Antibody substitutions against a Bifidobacterium DNA-binding protein

The target is a DNA-binding protein from Bifidobacterium, or possibly one domain of it: MGIQADELKDASRIPLKDRLAWTLPQAASLYGIDYDGLRQAVNQGDVDTFRPPSKRGTPSRRRIRREEMDRYIKTLEE

The starting binder is an antibody Fv: VH: QVQLVQSGAEVKKPGSSVKVSCKASGYTFRNFATHWVRQAPGQGLEWIGYIYPAGGTTEYNQNFKDKATITADESTNTAYMELSSLRSEDTAFYFCARSHFGALYWGQGTTVTVSS VL: DIQLTQSPSSLSASVGDRVTMSCKSSQSLLDSLDLLDDLAWYQQKPGKAPKLLIYWADTLESGVPSRFSGSGSGTDFTLTISSLQPEDIATYYCHQNLGPPTFGGGTKLEIK

Predicted starting complex, target first:
Amino acid sequence: MGIQADELKDASRIPLKDRLAWTLPQAASLYGIDYDGLRQAVNQGDVDTFRPPSKRGTPSRRRIRREEMDRYIKTLEE
Amino acid sequence: QVQLVQSGAEVKKPGSSVKVSCKASGYTFRNFATHWVRQAPGQGLEWIGYIYPAGGTTEYNQNFKDKATITADESTNTAYMELSSLRSEDTAFYFCARSHFGALYWGQGTTVTVSS
Amino acid sequence: DIQLTQSPSSLSASVGDRVTMSCKSSQSLLDSLDLLDDLAWYQQKPGKAPKLLIYWADTLESGVPSRFSGSGSGTDFTLTISSLQPEDIATYYCHQNLGPPTFGGGTKLEIK
């Protein structure tokens, strides 16, 4: 069985559903919600994010922790 | 598969109103914004507004806030747009669209014709 | 409001040609949260609804032929058709959703 070269450059080999944090597009897709709605919630301060460290001195993409997504989804139920 | 099916063509007199429907399937309707977009004959695309069915949040293009009213019925997975005080310049194709990563998946469109 | 200016307004090319068209934004479309440009391209044929081709400036929508590509960042964006086909006759629109949604004026593509 061969692994393609671009797969070897993946920074994480953990399936998306098993990770502890996601980019906004990943989180929206996994939780079945509108990306634009999630982006708006983050901009309004309703969803907490963080930026993982980067060696290039540029900001990394924001991530949302699983715990925070679970909390946020519960607020939509009401 | 994502599908948006709109109600049929409408012919209306000036001063009347019209309500166009947009029935969604193939996704969780309440979790995604539904947009409305106008296209006058031979012209470009003009955003009217959207509704986010969970919570009923709406936003409108300022040019349409006194013209259009957008609603949604989660029990039937249907969005609606009502246009009031119709005039001939409201003659256009009206599309609903579902949000997709900042872009749109479109319904087939509904022709609204306003004439005496 | 964010204005999008497309050029040229119309374009004529032969089957097999490489075709490019431009969309310029009055302000940057780069989303600071995700570092993605919030720009999409649509194809619209007469009497039909627009069809999504590209989102996030350069991400090809599923099922769209690979001859379509998007490029650019910030304020300047390009849609490219690498080898024009007869079925590509359409009007092409760009679209931003970083602010209240707006569309470009379109580029009408015809075959010589």

Binder residues are marked HC for the heavy chain or LC for the light chain, and numbering is sequential along each. Nothing here has been assayed: the structures and all effects on binding are a model's predictions.

The site centers on target Asp34, Tyr35, Asp36 and Arg39, where a loop runs into a helix. HC loops lie along target Gly32 to Asp36, while the first LC loop reaches across to target Val42, Arg61 and Arg62. Both chains set aromatic rings against target Pro25. Each trial makes one substitution in the reference, the best design so far, which is initially the starting Fv.

1. HC Asn31Arg lengthens a residue in CDR-H1. The asparagine hydrogen-bonds to the backbone of target Gly32, rests against Ile33 and pairs backbone to backbone with Asp34. Predicted binding is weaker, and the reference stands. Arginine keeps the target Ile33 and Asp34 contacts but moves its hydrogen bond to the backbone of target Tyr31, an exchange that may not repay the cost of ordering a long side chain.

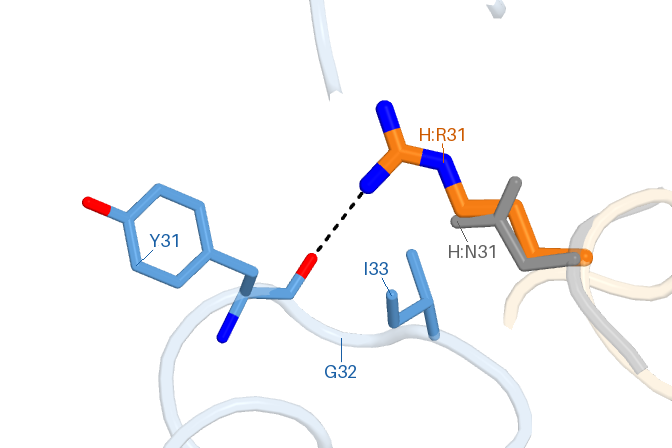
HC Asn31Arg, with the old side chain in gray, the new one in orange, and target Tyr31, Gly32 and Ile33 in blue. Each close-up shows one of several predicted models, with close polar atoms joined by dashes; a bond that most other predictions lack is treated as absent in the text.

2. LC Trp56Glu puts an acid in CDR-L2, where tryptophan lies against target Pro25. Predicted binding is much weaker, so tryptophan stays. The glutamate cannot be placed reliably. Aromatic faces pair well with proline rings, and a carboxylate probably makes a poor cover for this nonpolar surface.

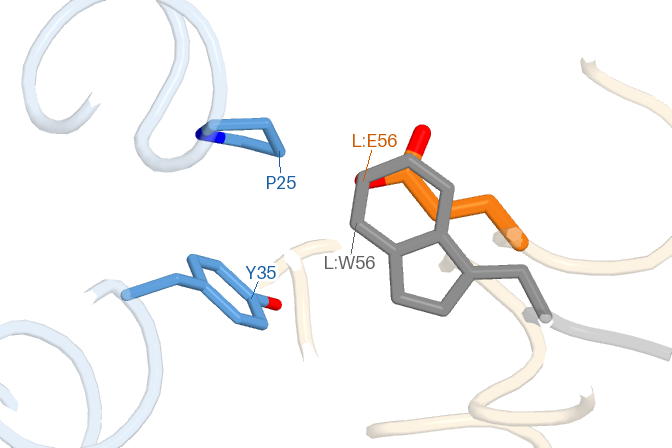
LC Trp56Glu beside target Pro25 and Tyr35.

3. LC Asn97Ser shortens a CDR-L3 residue that hydrogen-bonds to target Asp36 and, through its backbone, to Arg39. The variant has stronger predicted binding and becomes the reference. Serine keeps the backbone bond and gives up the one to target Asp36, while LC Leu33 gains contact with target Leu24. The smaller residue may let the neighboring loops settle more comfortably.

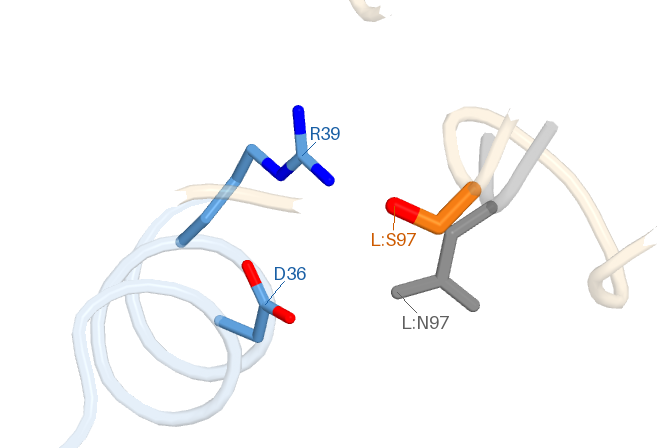
LC Asn97Ser with target Asp36 and Arg39.

4. LC Asp34Leu replaces a CDR-L1 aspartate that sits against target Pro25 and Tyr35, hydrogen-bonds to that tyrosine and bonds through its backbone to target Arg61. Binding is predicted to be much weaker, and the substitution is dropped. Leucine's position is uncertain. Its side chain cannot hydrogen-bond, and its branched, oily tip may be hard to accommodate here.

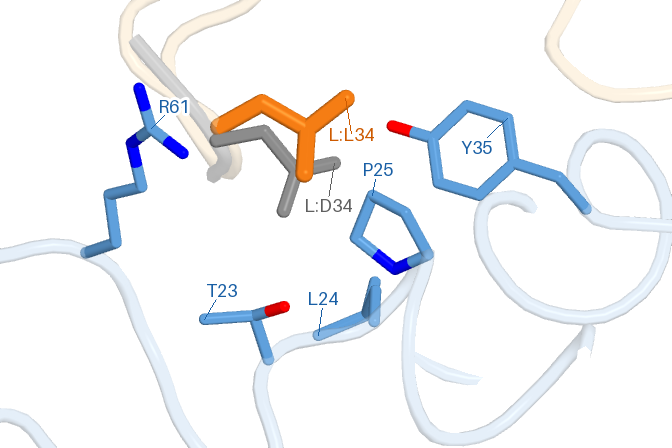
LC Asp34Leu among target Thr23, Leu24, Pro25, Tyr35 and Arg61.

5. LC Asp34Ser exchanges the same aspartate, next to target Pro25, Tyr35 and Arg61, for a small polar residue. Predicted binding comes out weaker, so aspartate remains. Serine preserves the backbone bond to target Arg61 but loses the Pro25 and Tyr35 contacts, and LC Asp38 now sits near the like-charged target Asp36. A polar group apparently needs aspartate's reach or charge to serve fully here.

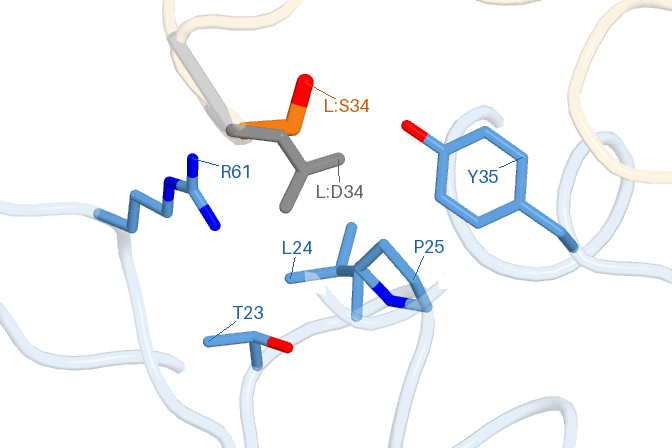
LC Asp34Ser near target Pro25, Tyr35 and Arg61.

6. LC Leu33Asp introduces a charge where a CDR-L1 leucine nestles among target Leu24, Val42 and Arg62, pairing with the arginine's backbone. The result is much weaker predicted binding, and leucine is retained. No dependable placement emerges for the aspartate. Despite the nearby arginine, this spot probably calls for nonpolar packing, since stripping water from a carboxylate is costly.

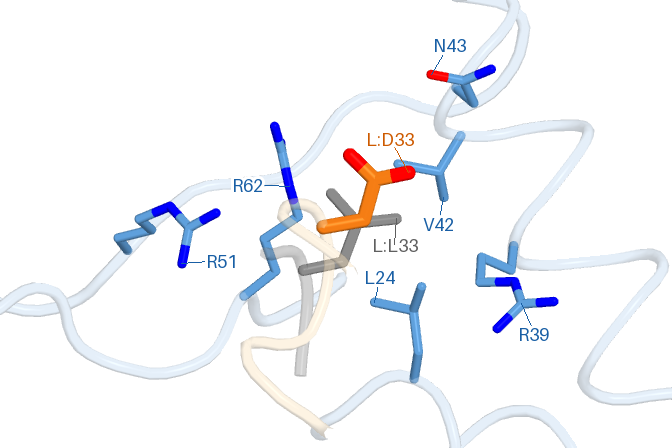
LC Leu33Asp with target residues including Leu24, Val42 and Arg62.

7. LC Asp31Glu adds a methylene to the CDR-L1 residue that forms a salt bridge with target Arg39. Predicted binding weakens sharply, leaving the reference as it is. Glutamate still touches that arginine but no longer forms the bridge. The longer acid may hold its charge in an awkward place, though the contacts alone do not explain so large a loss.

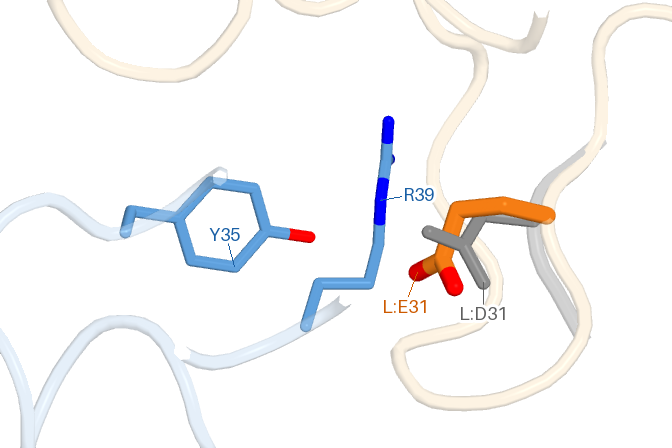
LC Asp31Glu next to target Tyr35 and Arg39.

8. HC Phe101His changes the CDR-H3 ring that covers target Pro25 and Tyr35. Predicted binding is far weaker, and phenylalanine stays. The model leaves the histidine's position unresolved. A smaller, more polar ring is likely a poor match for the proline and tyrosine surfaces.

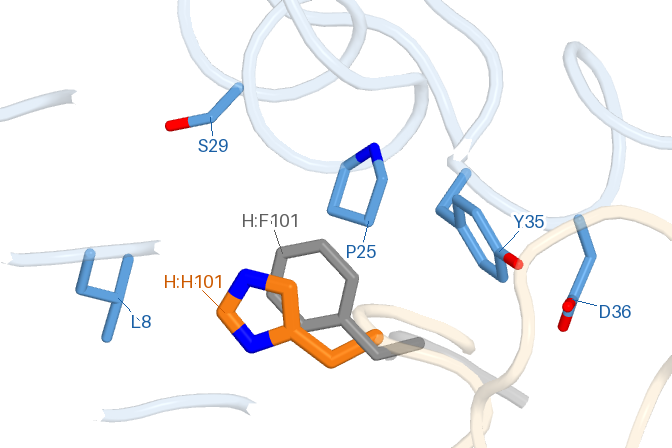
HC Phe101His near target Pro25, Ser29, Tyr35 and Asp36.

9. HC Phe32Val puts a short, branched side chain in CDR-H1, where phenylalanine lies along target Gly32, Ile33 and Asp34. Much weaker predicted binding rules it out. Valine has no well-defined placement, and it plausibly lacks the reach and flat surface to span this stretch of target loop.

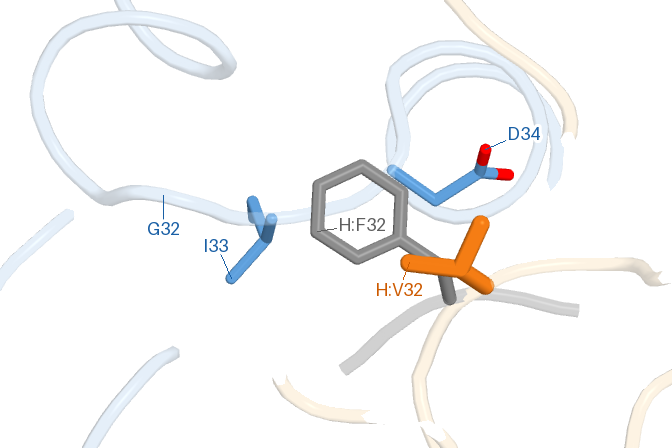
HC Phe32Val alongside target Gly32, Ile33 and Asp34.

10. HC Gly26Ala adds a methyl group at the start of CDR-H1, at a position with no persistent target contact. Predicted binding is much weaker, so glycine is kept. Alanine makes no lasting contact either, and the interface offers no explanation. One possibility is that the loop needs backbone angles that only glycine adopts easily.

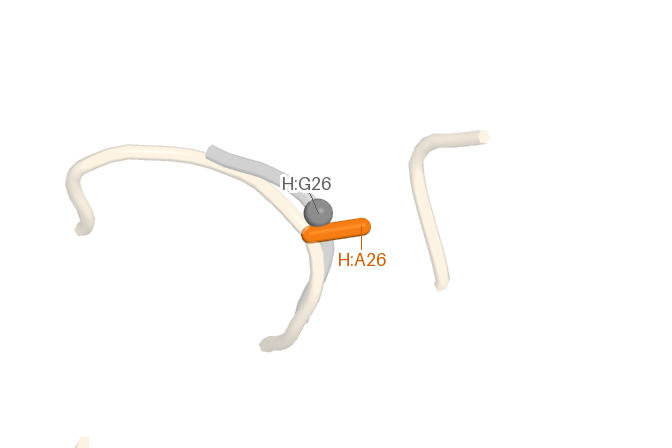
HC Gly26Ala, with no target residue near enough to be drawn.

11. HC Gly55Arg places a long, positive side chain in CDR-H2, where glycine only grazes target Glu78. Predicted binding is stronger, making this the new reference. Arginine lies against target Ala41, hydrogen-bonds to Gln44 and Tyr72, and forms a salt bridge with Asp46. Target Leu76 also gains a backbone hydrogen bond from HC Arg30 and packing from HC Ala54. The benefit probably comes from this wider footprint.

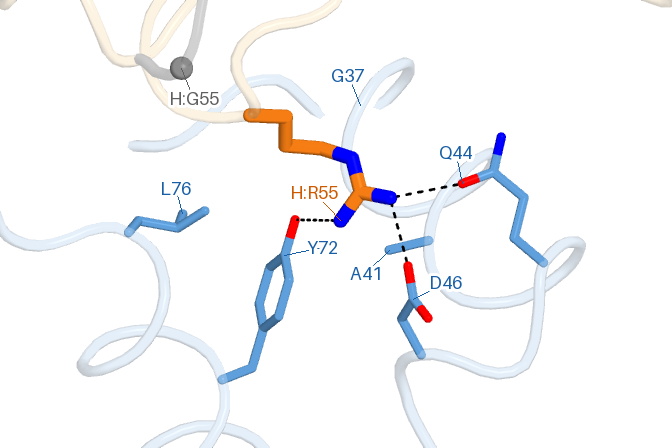
HC Gly55Arg, with the old binder laid onto the new pose, near target Ala41, Gln44, Asp46, Tyr72 and Leu76.

12. HC Asn31Arg returns, now in a design carrying LC Ser97 and HC Arg55. The asparagine still contacts target Gly32, Ile33 and Asp34. Predicted binding is about the same, and the reference keeps asparagine. As in trial 1, arginine shifts the hydrogen bond to the backbone of target Tyr31. These contacts do not explain the different outcome, which suggests that the rest of the design affects a substitution's cost.

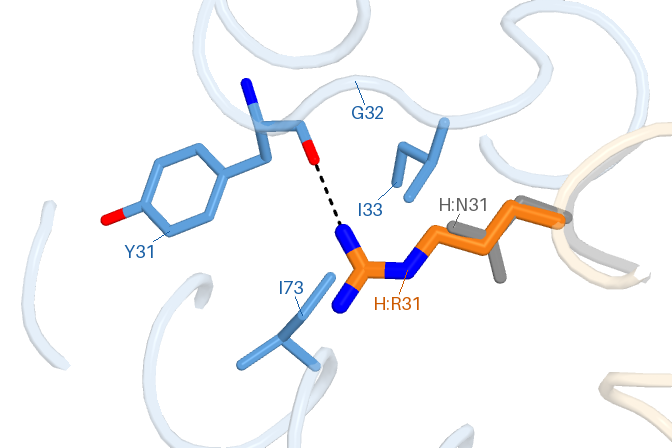
HC Asn31Arg with target Tyr31, Gly32, Ile33 and Ile73.

13. LC Leu33Tyr puts an aromatic ring in place of the leucine that meets target Leu24, Val42 and Arg62. Predicted binding falls steeply, and the substitution is set aside. Tyrosine keeps target Val42 and Arg62, adds Arg39 and hydrogen-bonds to Asn43, while LC Leu35 picks up target Pro59. Contact with target Leu24 is lost, however. Together with trial 6, this suggests that leucine's shape and nonpolar character matter more than added contacts.

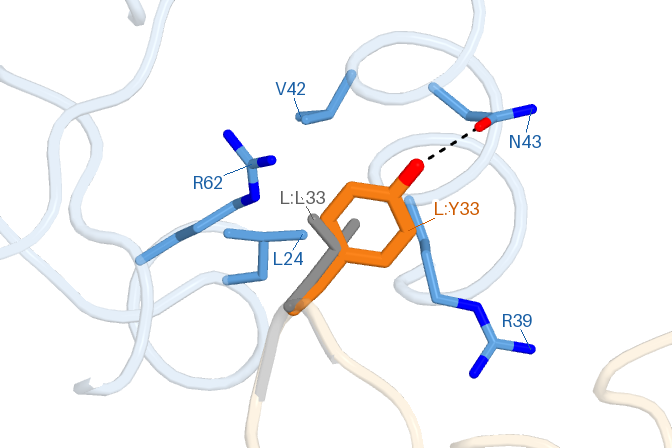
LC Leu33Tyr among target Leu24, Arg39, Val42, Asn43 and Arg62.

14. HC Phe101Leu swaps the ring over target Pro25 and Tyr35 for an aliphatic side chain. The variant is predicted to bind more weakly and is not kept. Leucine only brushes those residues. HC Gly102 loses its backbone bond to target Asp36, which instead bonds to HC Ser99 and lies near the like charge of LC Asp38. The salt bridge from LC Asp31 to target Arg39 also disappears. Phenylalanine's bulk may both cover the patch and keep its neighbors aligned.

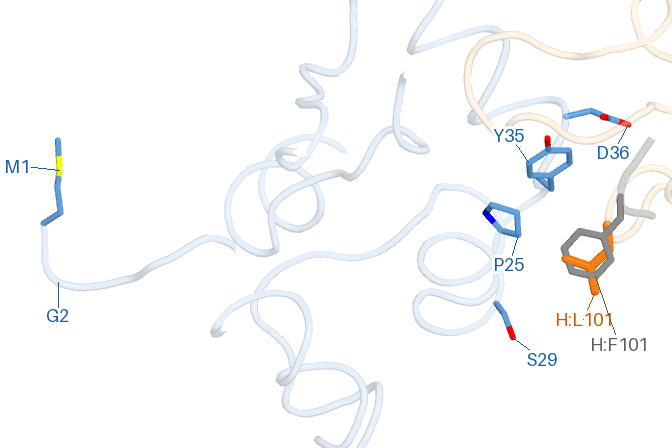
HC Phe101Leu beside target Pro25, Ser29, Tyr35 and Asp36.

15. HC Ala33Ile enlarges a CDR-H1 residue whose backbone hydrogen-bonds to target Asp34. Predicted binding strengthens, and isoleucine joins the reference. It preserves that bond and adds packing against target Asp36. HC Arg55 gains contact with target Leu76 but loses its bond to Gln44, and HC Tyr52 no longer touches target Asp34. Filling space that alanine leaves open seems to outweigh those losses.

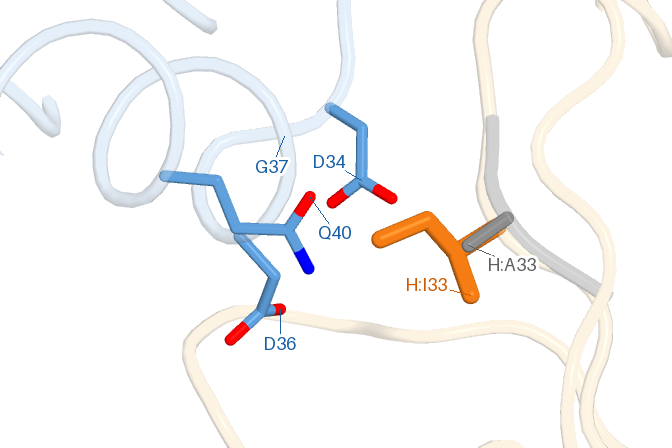
HC Ala33Ile with target Asp34, Asp36, Gly37 and Gln40.

16. LC Leu35Phe brings a ring to the CDR-L1 position that rests against target Ser60 and Arg61. Predicted binding is essentially unchanged, so leucine stays. Phenylalanine keeps those contacts and reaches target Pro59, but LC Leu33 loses target Leu24, and LC Asp38 comes close to the negative target Asp36. The gain and the costs may cancel.

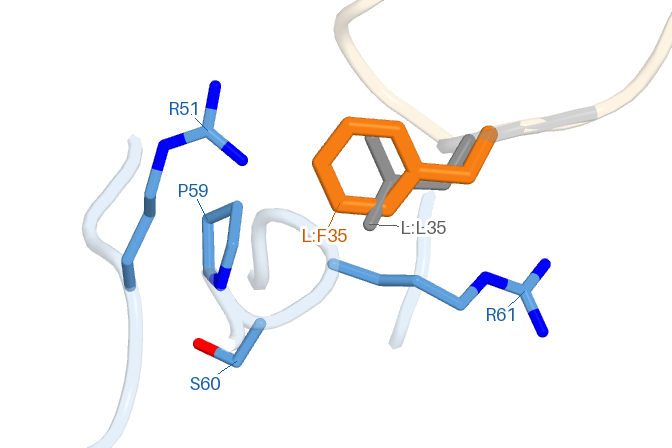
LC Leu35Phe near target Arg51, Pro59, Ser60 and Arg61.

17. LC Asp31Gln replaces the aspartate bridging to target Arg39 with a neutral amide. Predicted binding holds about level, and the reference is retained. Glutamine trades the salt bridge for a hydrogen bond to target Tyr35. The bridge therefore appears replaceable, and the problem in trial 7 may be the combination of extra length and negative charge.

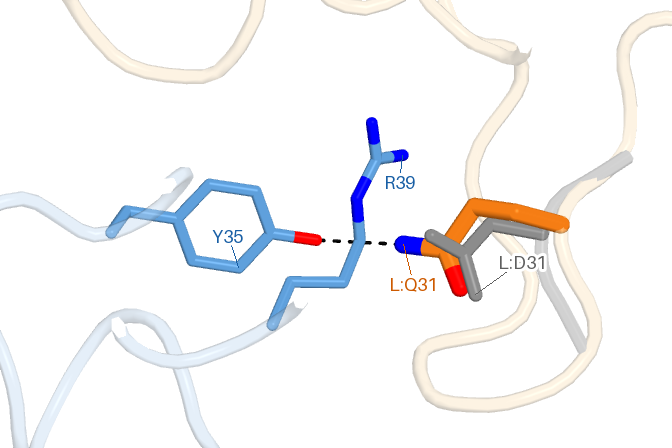
LC Asp31Gln beside target Tyr35 and Arg39.

The best design carries LC Asn97Ser, HC Gly55Arg and HC Ala33Ile. Its predicted binding is much stronger than that of the starting Fv, and its interface is modelled with confidence.

Its sequence is: VH: QVQLVQSGAEVKKPGSSVKVSCKASGYTFRNFITHWVRQAPGQGLEWIGYIYPARGTTEYNQNFKDKATITADESTNTAYMELSSLRSEDTAFYFCARSHFGALYWGQGTTVTVSS VL: DIQLTQSPSSLSASVGDRVTMSCKSSQSLLDSLDLLDDLAWYQQKPGKAPKLLIYWADTLESGVPSRFSGSGSGTDFTLTISSLQPEDIATYYCHQSLGPPTFGGGTKLEIK

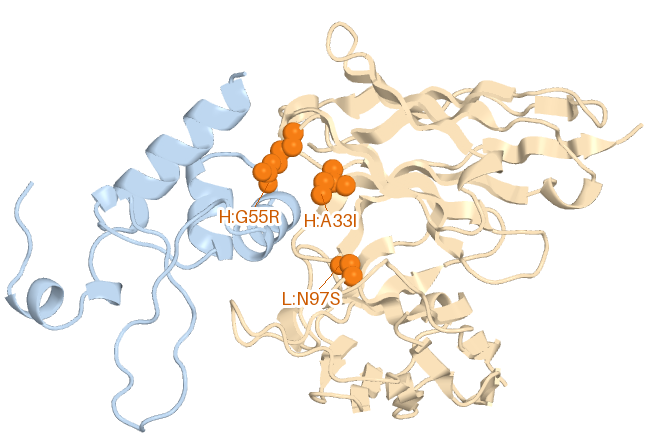
The whole final complex, with the target in pale blue, the binder in pale orange and the side chains that differ from the start as orange spheres.

For this target, the predictions favor a core of closely fitted nonpolar side chains. HC Phe101 and LC Trp56 supply aromatic faces for target Pro25 and Tyr35, and HC Phe32 spans the target loop from Gly32 to Asp34. LC Leu33 provides a medium-sized aliphatic group for target Leu24, Val42 and Arg62.

Around that core, the favored polar residues depend on position. LC Asp34, bonded to target Tyr35, does better than serine or leucine. LC position 31 accepts either aspartate facing target Arg39 or glutamine facing target Tyr35. The predicted gains come from a small serine at LC 97, a larger isoleucine at HC 33 against target Asp36, and an arginine at HC 55 that extends the interface to target Ala41, Asp46 and Leu76.

The predictions argue against shrinking the aromatic residues, putting acids on the nonpolar patches, enlarging LC Leu33 to tyrosine or lengthening LC Asp31 to glutamate. They also favor keeping HC Gly26, although it makes no lasting contact with the target. Arginine at HC 31 and phenylalanine at LC 35 bring no predicted benefit, so a new contact is best judged together with whatever it displaces.